User: The target is a cupin domain-containing protein.

Target sequence: MIVRDYRDVEAQVAEGVEGVTVRWVIGEDDGAPHFAMRVFEVRPGCATPYHRHWWEHEVFVLAGEGVVRGEEGEQPIQEGTVIFIPGDETHQLVNTGQEMLRFICLVPHPWLEGVAAKR

Starting nanobody, numbered sequentially along the chain: QVQLVESGGGLVQAGGSLRLSCAASGSISSIKYMGWYRQAPGKQRDFLAVIASSGIPFYADSVKGRFTISRDNAKNTAYLQMNSLKVEDTAVYYCAAYLGRDDYDPYWGQGTQVTVSS

The two are predicted to dock like this:
């Protein structure tokens, strides 16, 4: 059993995106076999990439407010909002508030064939 | 650009053992995950095992206890020790290399045939 504060995991700048950091708070190095848990922080006025990929996300907003964007428009998000983003669906999370937008993001491990390269 | 070369496949009797190797080369400094898959004719490619650069392995339930994955980070090489082989283990075995934690499009080897006879 592992119990720690998420702030004890070093934050990394998200790939090519200013104002966005990620902490890989639980994953393969902890022996988690199926998925990784990440904590994202997005500064006011900043956003995650507008993109799509074949794997899904499961998101829980911990703090702040903003919108989630897709091809059909955007929806407001705030503390307590949960989001399921299916594979191949375009998405972006945007901080439209004055405080840090913080959320949990779960992703499958790359090697799991249910979401992976076998197809 | 990364190239993977599998070796160690062949014909073996049921109950026997084989050790597969996968050597990675190219313009890369490190590989986050190295894994093994297999595909029998007419079937989907099945995950067998993966090993992180930290040395932590994960196994499919179907091979747990019979197969052991290991890696040599200095040589960029992964190994699959296969023991207690069964006829149903007959397949083409593929190596995969993932450069980072968020790399969902791995490099693949060409595969090596393993045939288990009774």
């Amino acid at each position: 059993m592992i119990v720690r504060d998420y702030r004890d995991v070093e934050a990394q700048v998200a790939e090519g995106v200013e104002g966005v950091t990620v902490r890989w708070v639980i994953g393969e190095d902890d022996g988690a076999p199926h998925f990784a848990m990440r904590v994202f922080e997005v500064r006011p006025g900043c956003a995650t990439p507008y993109h799509r990929h074949w794997w899904e996300h499961e998101v829980f907003v911990l703090a702040g407010e903003g919108v989630v964007r897709g091809e059909e428009g955007e929806q407001p998000i705030q503390e307590g909002t949960v989001i399921f983003i299916p594979g191949d669906e375009t998405h972006q999370l945007v901080n439209t508030g004055q405080e840090m937008l913080r959320f949990i993001c779960l992703v499958p491990h790359p090697w799991l064939e249910g979401v992976a390269a076998k197809r | 650009q990364v190239q993977l070369v599998e070796s160690g496949g062949g014909l073996v009797q049921a109950g026997g053992s084989l050790r597969l190797s996968c050597a990675a080369s190219g313009s890369i400094s490190s590989i986050k995950y190295m894994g093994w898959y297999r595909q029998a004719p007419g079937k989907q490619r099945d995950f067998l095992a993966v090993i992180a650069s930290s040395g932590i392995p994960f196994y499919a339930d179907s091979v747990k206890g019979r197969f052991t994955i290991s890696r040599d980070n200095a040589k960029n090489t992964a190994y699959l020790q296969m023991n207690s082989l069964k006829v149903e283990d007959t397949a083409v075995y593929y190596c995969a290399a993932y450069l980072g934690r968020d790399d969902y499009d791995p490099y693949w080897g060409q595969g090596t045939q393993v045939t288990v006879s009774s």

Every structure and every effect on binding described here comes from computation rather than experiment.

The first trial combines the nanobody mutations S54N in CDR2 and Y98S in CDR3. What happens?

Model: Computed binding goes down sharply. In the parent sequence, S54 hydrogen-bonds to target D29, and Y98 lies against target P110 and W111. The variant has no reliable pose, so its contacts are unknown. Losing the aromatic ring may matter, but the two mutations cannot be separated.

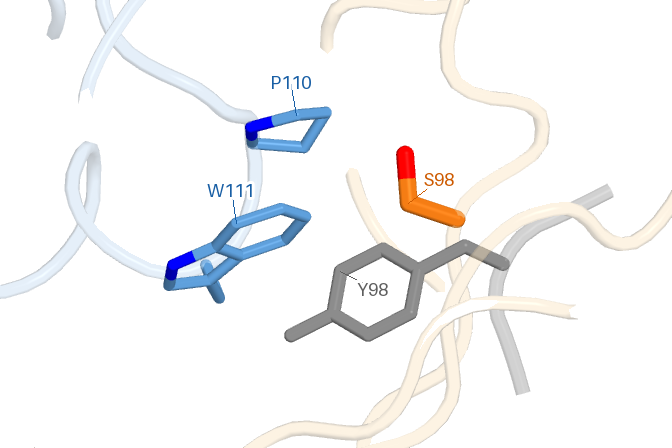
Y98S beside target P110 and W111, with the old side chain gray, the new one orange and target residues blue. In every panel, a dashed line is a polar contact in that particular model; the text follows the consensus of the predictions, so the two can differ.

User: What about A52L in CDR2 with G100S in CDR3?

Model: Computed binding goes up, and this variant becomes the parent sequence. A52 only grazes target E28, whereas the longer leucine rests against both E28 and W111. Position 100 makes no lasting contact either way, and binder K32 loses its salt bridge to E28. Better filling at 52 is a plausible cause, though serine could contribute by shaping its loop.

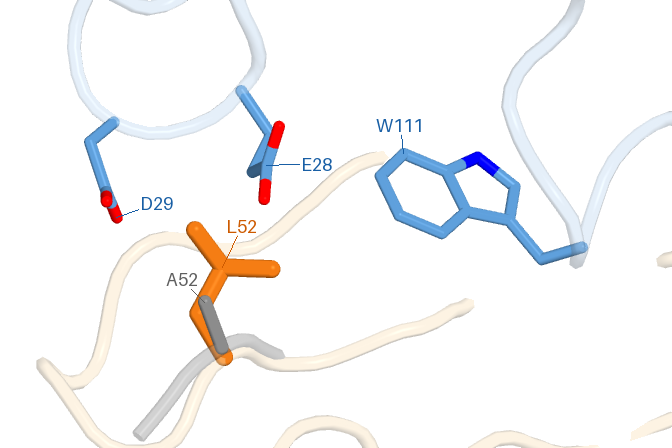
A52L with target E28, D29 and W111.

User: And if L52K follows?

Model: There is a large drop in computed binding. Lysine still touches target E28 but loses W111. Binder Y33, I56 and F58 also lose contacts with target P110, D29 and E28, respectively. Despite the acids nearby, this spot seems to suit a nonpolar side chain better than a positive one.

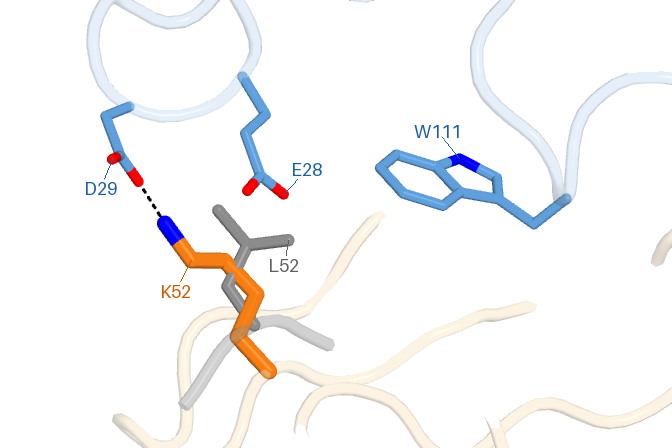
L52K near target E28, D29 and W111.

User: How does F58I in CDR2 fare together with Y98H?

Model: Computed binding goes down. F58 spreads over target E28, G31, A32, P33 and W111, while isoleucine keeps only W111. H98 holds target P110 but loses W111. Binder K32 and I56 both let go of target D29, although binder Y104 gains target P108. Both smaller side chains cover less surface, so either could be responsible.

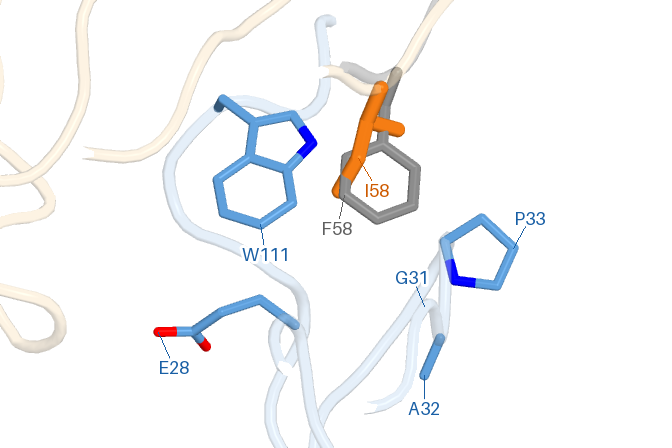
F58I with target E28, G31, A32, P33 and W111.

User: What does R101H do in CDR3?

Model: It takes computed binding down. R101 lies against target W24 and forms a salt bridge with target E28. Histidine keeps the tryptophan contact but not the bridge, which suggests that arginine's reach and positive charge are useful here.

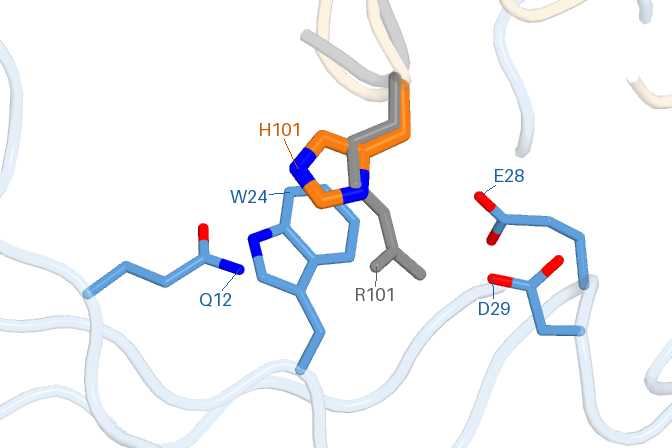
R101H among target Q12, W24, E28 and D29.

User: Does D105K, also in CDR3, make a difference?

Model: Computed binding stays about level, so the parent sequence is kept. D105 just brushes target W54, and lysine finds no regular partner. A salt bridge appears between binder D46 and target K118, with no net benefit. Position 105 seems peripheral enough to tolerate a charge reversal.

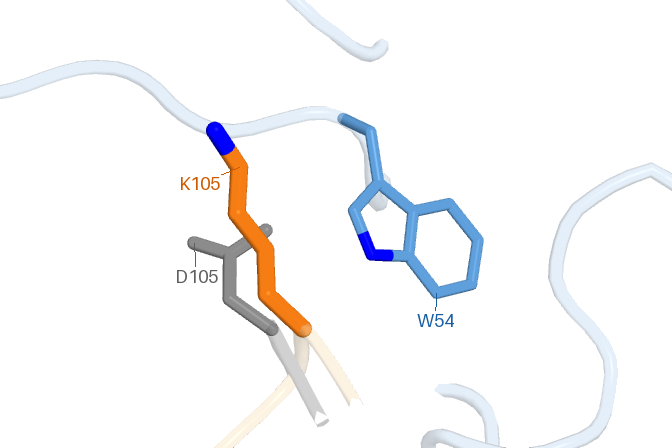
D105K next to target W54.

User: Next are L52H and the CDR3 mutation P106L. What is the result?

Model: Computed binding goes far down. L52 sits against target E28 and W111, while P106 has no persistent contact. The variant cannot be placed on the target with confidence. A polar ring may fit poorly at 52, or losing proline may loosen CDR3, but the trial cannot say which.

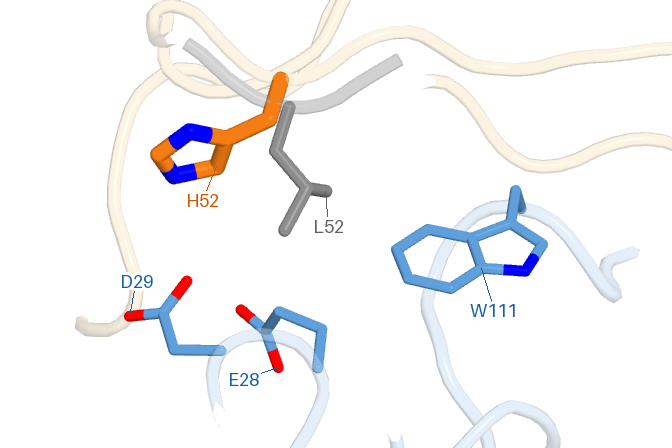
L52H beside target E28, D29 and W111.

User: What comes of D103H in CDR3?

Model: Computed binding hardly moves, and the mutation is not kept. Aspartate and histidine both merely skim target P110, consistent with a position at the rim. A new hydrogen bond from binder D105 to target W54 brings no evident gain.

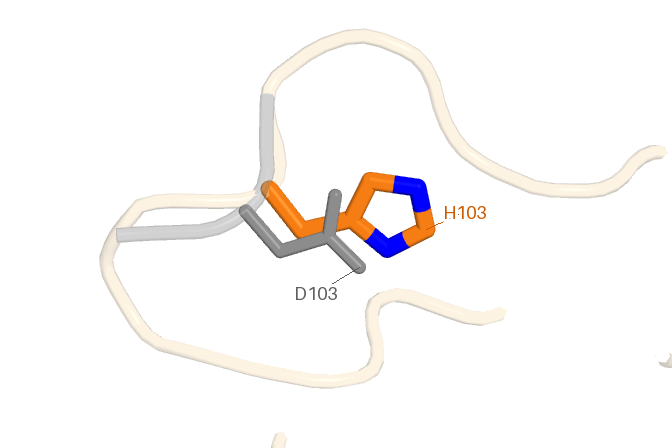
D103H, with no target residue close enough to be drawn.

User: How about V50Y in CDR2?

Model: Computed binding goes down steeply. Tyrosine touches target W111 as valine does, but binder L52 and F58 both lose that tryptophan, and binder Y33 loses target P110. The bulky ring probably crowds its neighbours away from their partners.

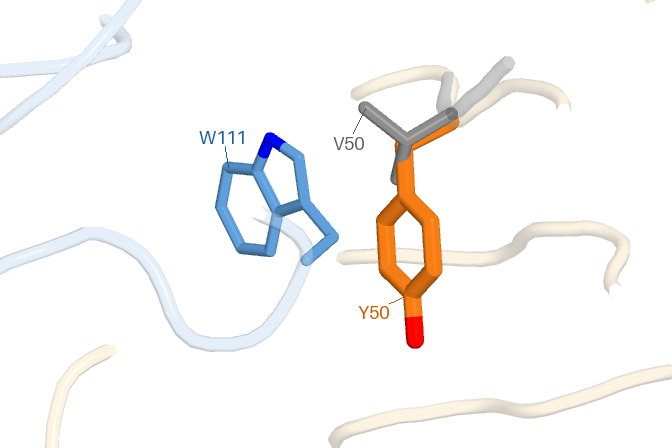
V50Y and target W111.

User: What happens with F58H?

Model: Down goes computed binding. Histidine hydrogen-bonds to the backbone of target E28 and still touches G31 and W111, but it gives up phenylalanine's contacts with A32 and P33. In the framework, binder F47 trades target L112 for E113. The hydrogen bond apparently cannot replace the coverage of a larger nonpolar ring.

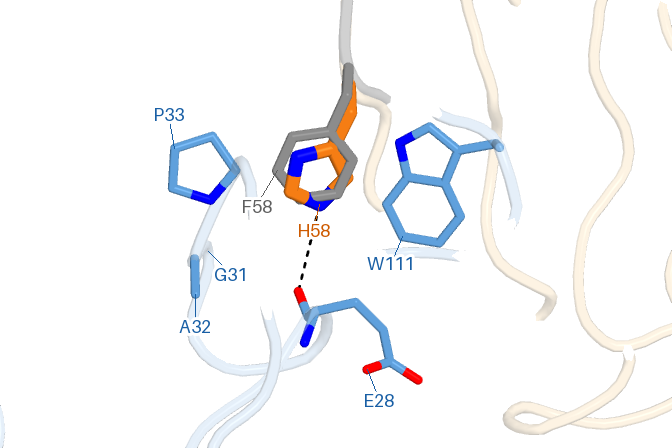
F58H with target E28, G31, A32, P33 and W111.

User: And R101I with Y104V, both in CDR3?

Model: The pair sends computed binding far down. In the parent sequence, R101 engages target W24 and E28, while Y104 nestles against target W54, W55 and P110 and hydrogen-bonds to the P108 backbone. No dependable pose emerges for the variant. Shortening both side chains may remove too much of the loop's grip.

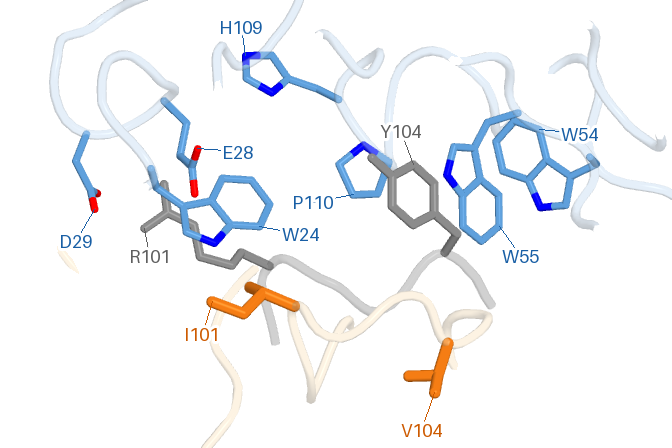
Y104V and R101I, laid onto the earlier design's pose, with target W24, E28, D29, W54, W55, H109 and P110.

User: What if R101I is paired with K32Y in CDR1?

Model: Computed binding goes down by a wide margin. K32's salt bridge to target D29 becomes a tyrosine hydrogen bond. I101 touches target W24 and E28 but cannot form arginine's salt bridge. Binder L52 also loses target W111, while binder D46 pairs with target K118. Removing two positive charges from an acidic patch is a likely cause, though their shares are unknown.

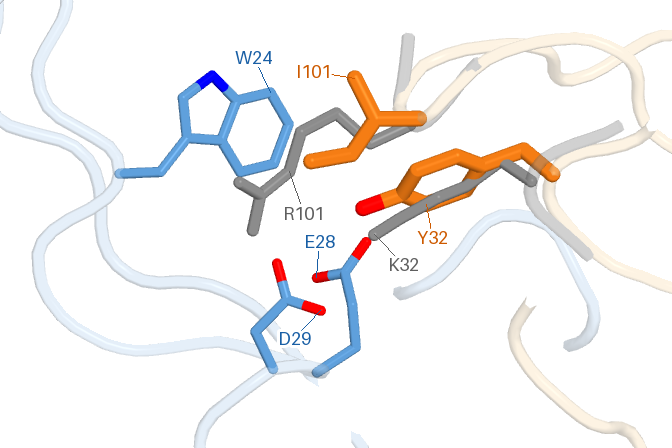
R101I and K32Y near target W24, E28 and D29.

User: How do V50L and Y104M work out?

Model: Computed binding is essentially unchanged, and neither is carried forward. L50 keeps valine's contact with target W111. M104 retains target W54, W55 and P110 without tyrosine's hydrogen bond to P108. The pose shifts, with binder K32 losing target D29 and binder F58 losing target A32. In this pairing, a long nonpolar chain seems able to stand in for the ring at 104.

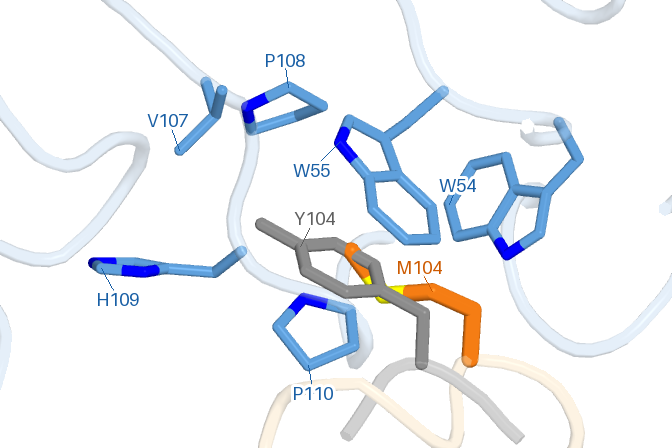
Y104M with target W54, W55, V107, P108, H109 and P110.

User: What is the effect of Y33R in CDR1?

Model: Computed binding goes up strongly, making this the new parent sequence. Like tyrosine, arginine lies against target E28, P110 and W111, but the hydrogen bond to E28 becomes a salt bridge. Binder R101 gains a hydrogen bond to target Q12 and a salt bridge to D29, and binder Y104 settles against target P108. Binder Y37 and L52 lose their contacts with target W111, and binder F47 loses target L112. Arginine probably succeeds by adding a complementary charge while its long stem preserves the packing.

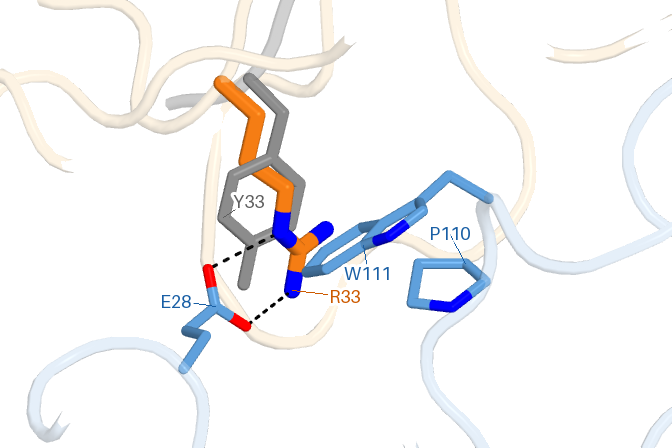
Y33R with target E28, P110 and W111.

User: From there, what do Y104L and D105L do?

Model: They bring computed binding down. Y104 contacts target W54, W55, P108 and P110, whereas leucine keeps only W55. D105's hydrogen bond to target W54 gives way to a faint contact with target R119, and binder R33 loses target P110. New framework contacts with target L112 and A116 do not compensate. Poorer filling at 104 may explain this, but it is not isolated.

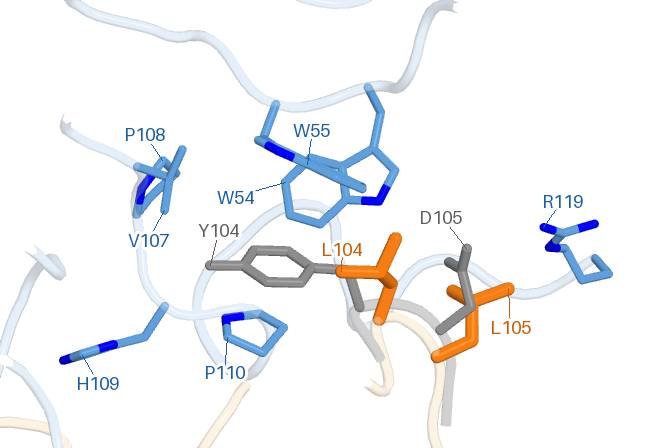
Y104L and D105L with target W54, W55, V107, P108, H109, P110 and R119.

User: What about V50Y on this parent sequence, together with D103S?

Model: Computed binding goes down. Y50 again touches target W111, and S103, like aspartate, only skims target P110. Binder Y37 and Y98 gain hydrogen bonds to the target backbone at W111 and P110, while binder F58 loses target A32. These contacts do not clearly explain the decline, though it agrees with the earlier V50Y trial.

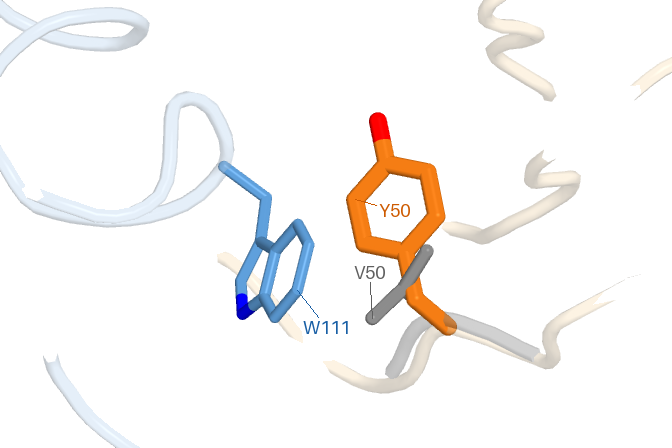
V50Y beside target W111.

User: And Y104G alone?

Model: The result is a step down in computed binding. Glycine makes a backbone hydrogen bond to target W54, but tyrosine's packing against W54, W55, P108 and P110 disappears, as does its hydrogen bond to P108. Binder Y37 and Y98 regain target W111, and binder F47 regains target L112. Even so, the emptied space, and perhaps a floppier loop, appear costly.

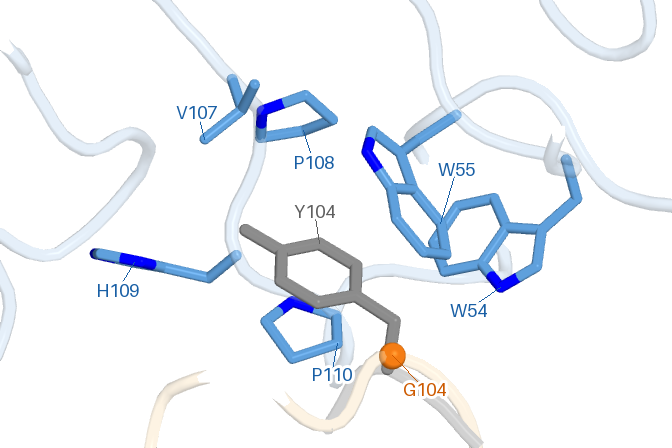
Y104G with target W54, W55, V107, P108, H109 and P110.

User: How does F58Y with Y104F compare?

Model: Computed binding holds roughly steady, so the parent sequence stays. Y58 keeps most of phenylalanine's packing and adds hydrogen bonds to the target backbone at E28 and A32. F104 keeps target W54, W55 and P110, gains V107 and loses P108, including the hydrogen bond. The rings seem to matter more than the hydroxyls, although opposite effects could be cancelling.

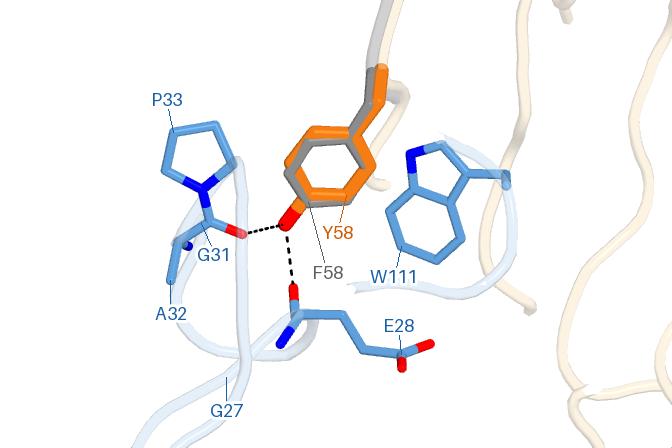
F58Y with target G27, E28, G31, A32, P33 and W111.

User: What does L52D do?

Model: It drives computed binding sharply down. Leucine rests against target E28, whereas aspartate puts a negative charge close to both E28 and D29, where repulsion is the likely penalty. Binder Y104 also loses its packing against target P108, and binder D105 its hydrogen bond to target W54.

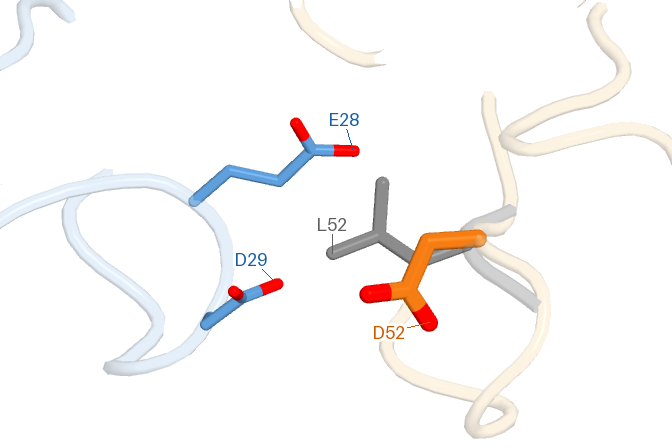
L52D near target E28 and D29.

User: Which design is best overall, and what does this target want from a binder?

Model: The best carries Y33R, A52L and G100S, and its computed binding is far above the starting nanobody's, with a confidently predicted interface.

Final sequence: QVQLVESGGGLVQAGGSLRLSCAASGSISSIKRMGWYRQAPGKQRDFLAVILSSGIPFYADSVKGRFTISRDNAKNTAYLQMNSLKVEDTAVYYCAAYLSRDDYDPYWGQGTQVTVSS

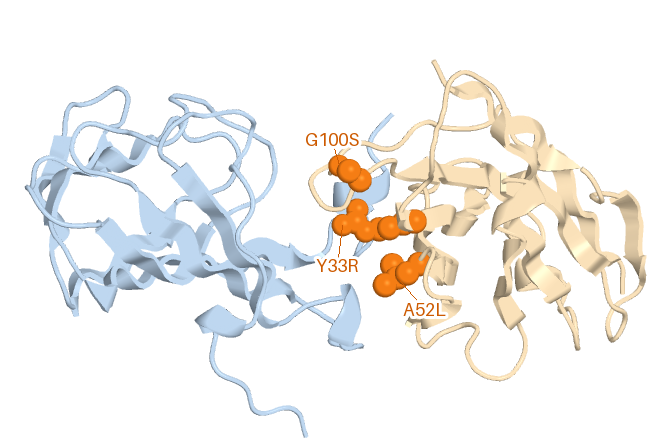
The whole final complex, with the target pale blue, the binder pale orange and the side chains that differ from the start as orange spheres.

The predictions favor positive side chains facing target E28 and D29. Arginine at binder 33 has the clearest support, with R101 and K32 supplying further salt bridges. Placement matters, since nearby position 52 does better with leucine than with either lysine or aspartate.

Around target W111 and P110, they favor close nonpolar packing, supplied by binder F47, V50, Y98 and the stem of R33. Position 58 does best with a broad ring, phenylalanine or possibly tyrosine, reaching from W111 across target G31 to P33. Position 104 needs a sizeable side chain against target W54, W55 and P110: tyrosine serves, and phenylalanine and methionine are tolerated in the pairings tried. Single mutations at 103 and 105 change little.

The changes to avoid, by these predictions, are a charge at 52, a bulky ring at 50, smaller side chains at 58, an empty space at 104 and the removal of positive charges facing the acidic patch.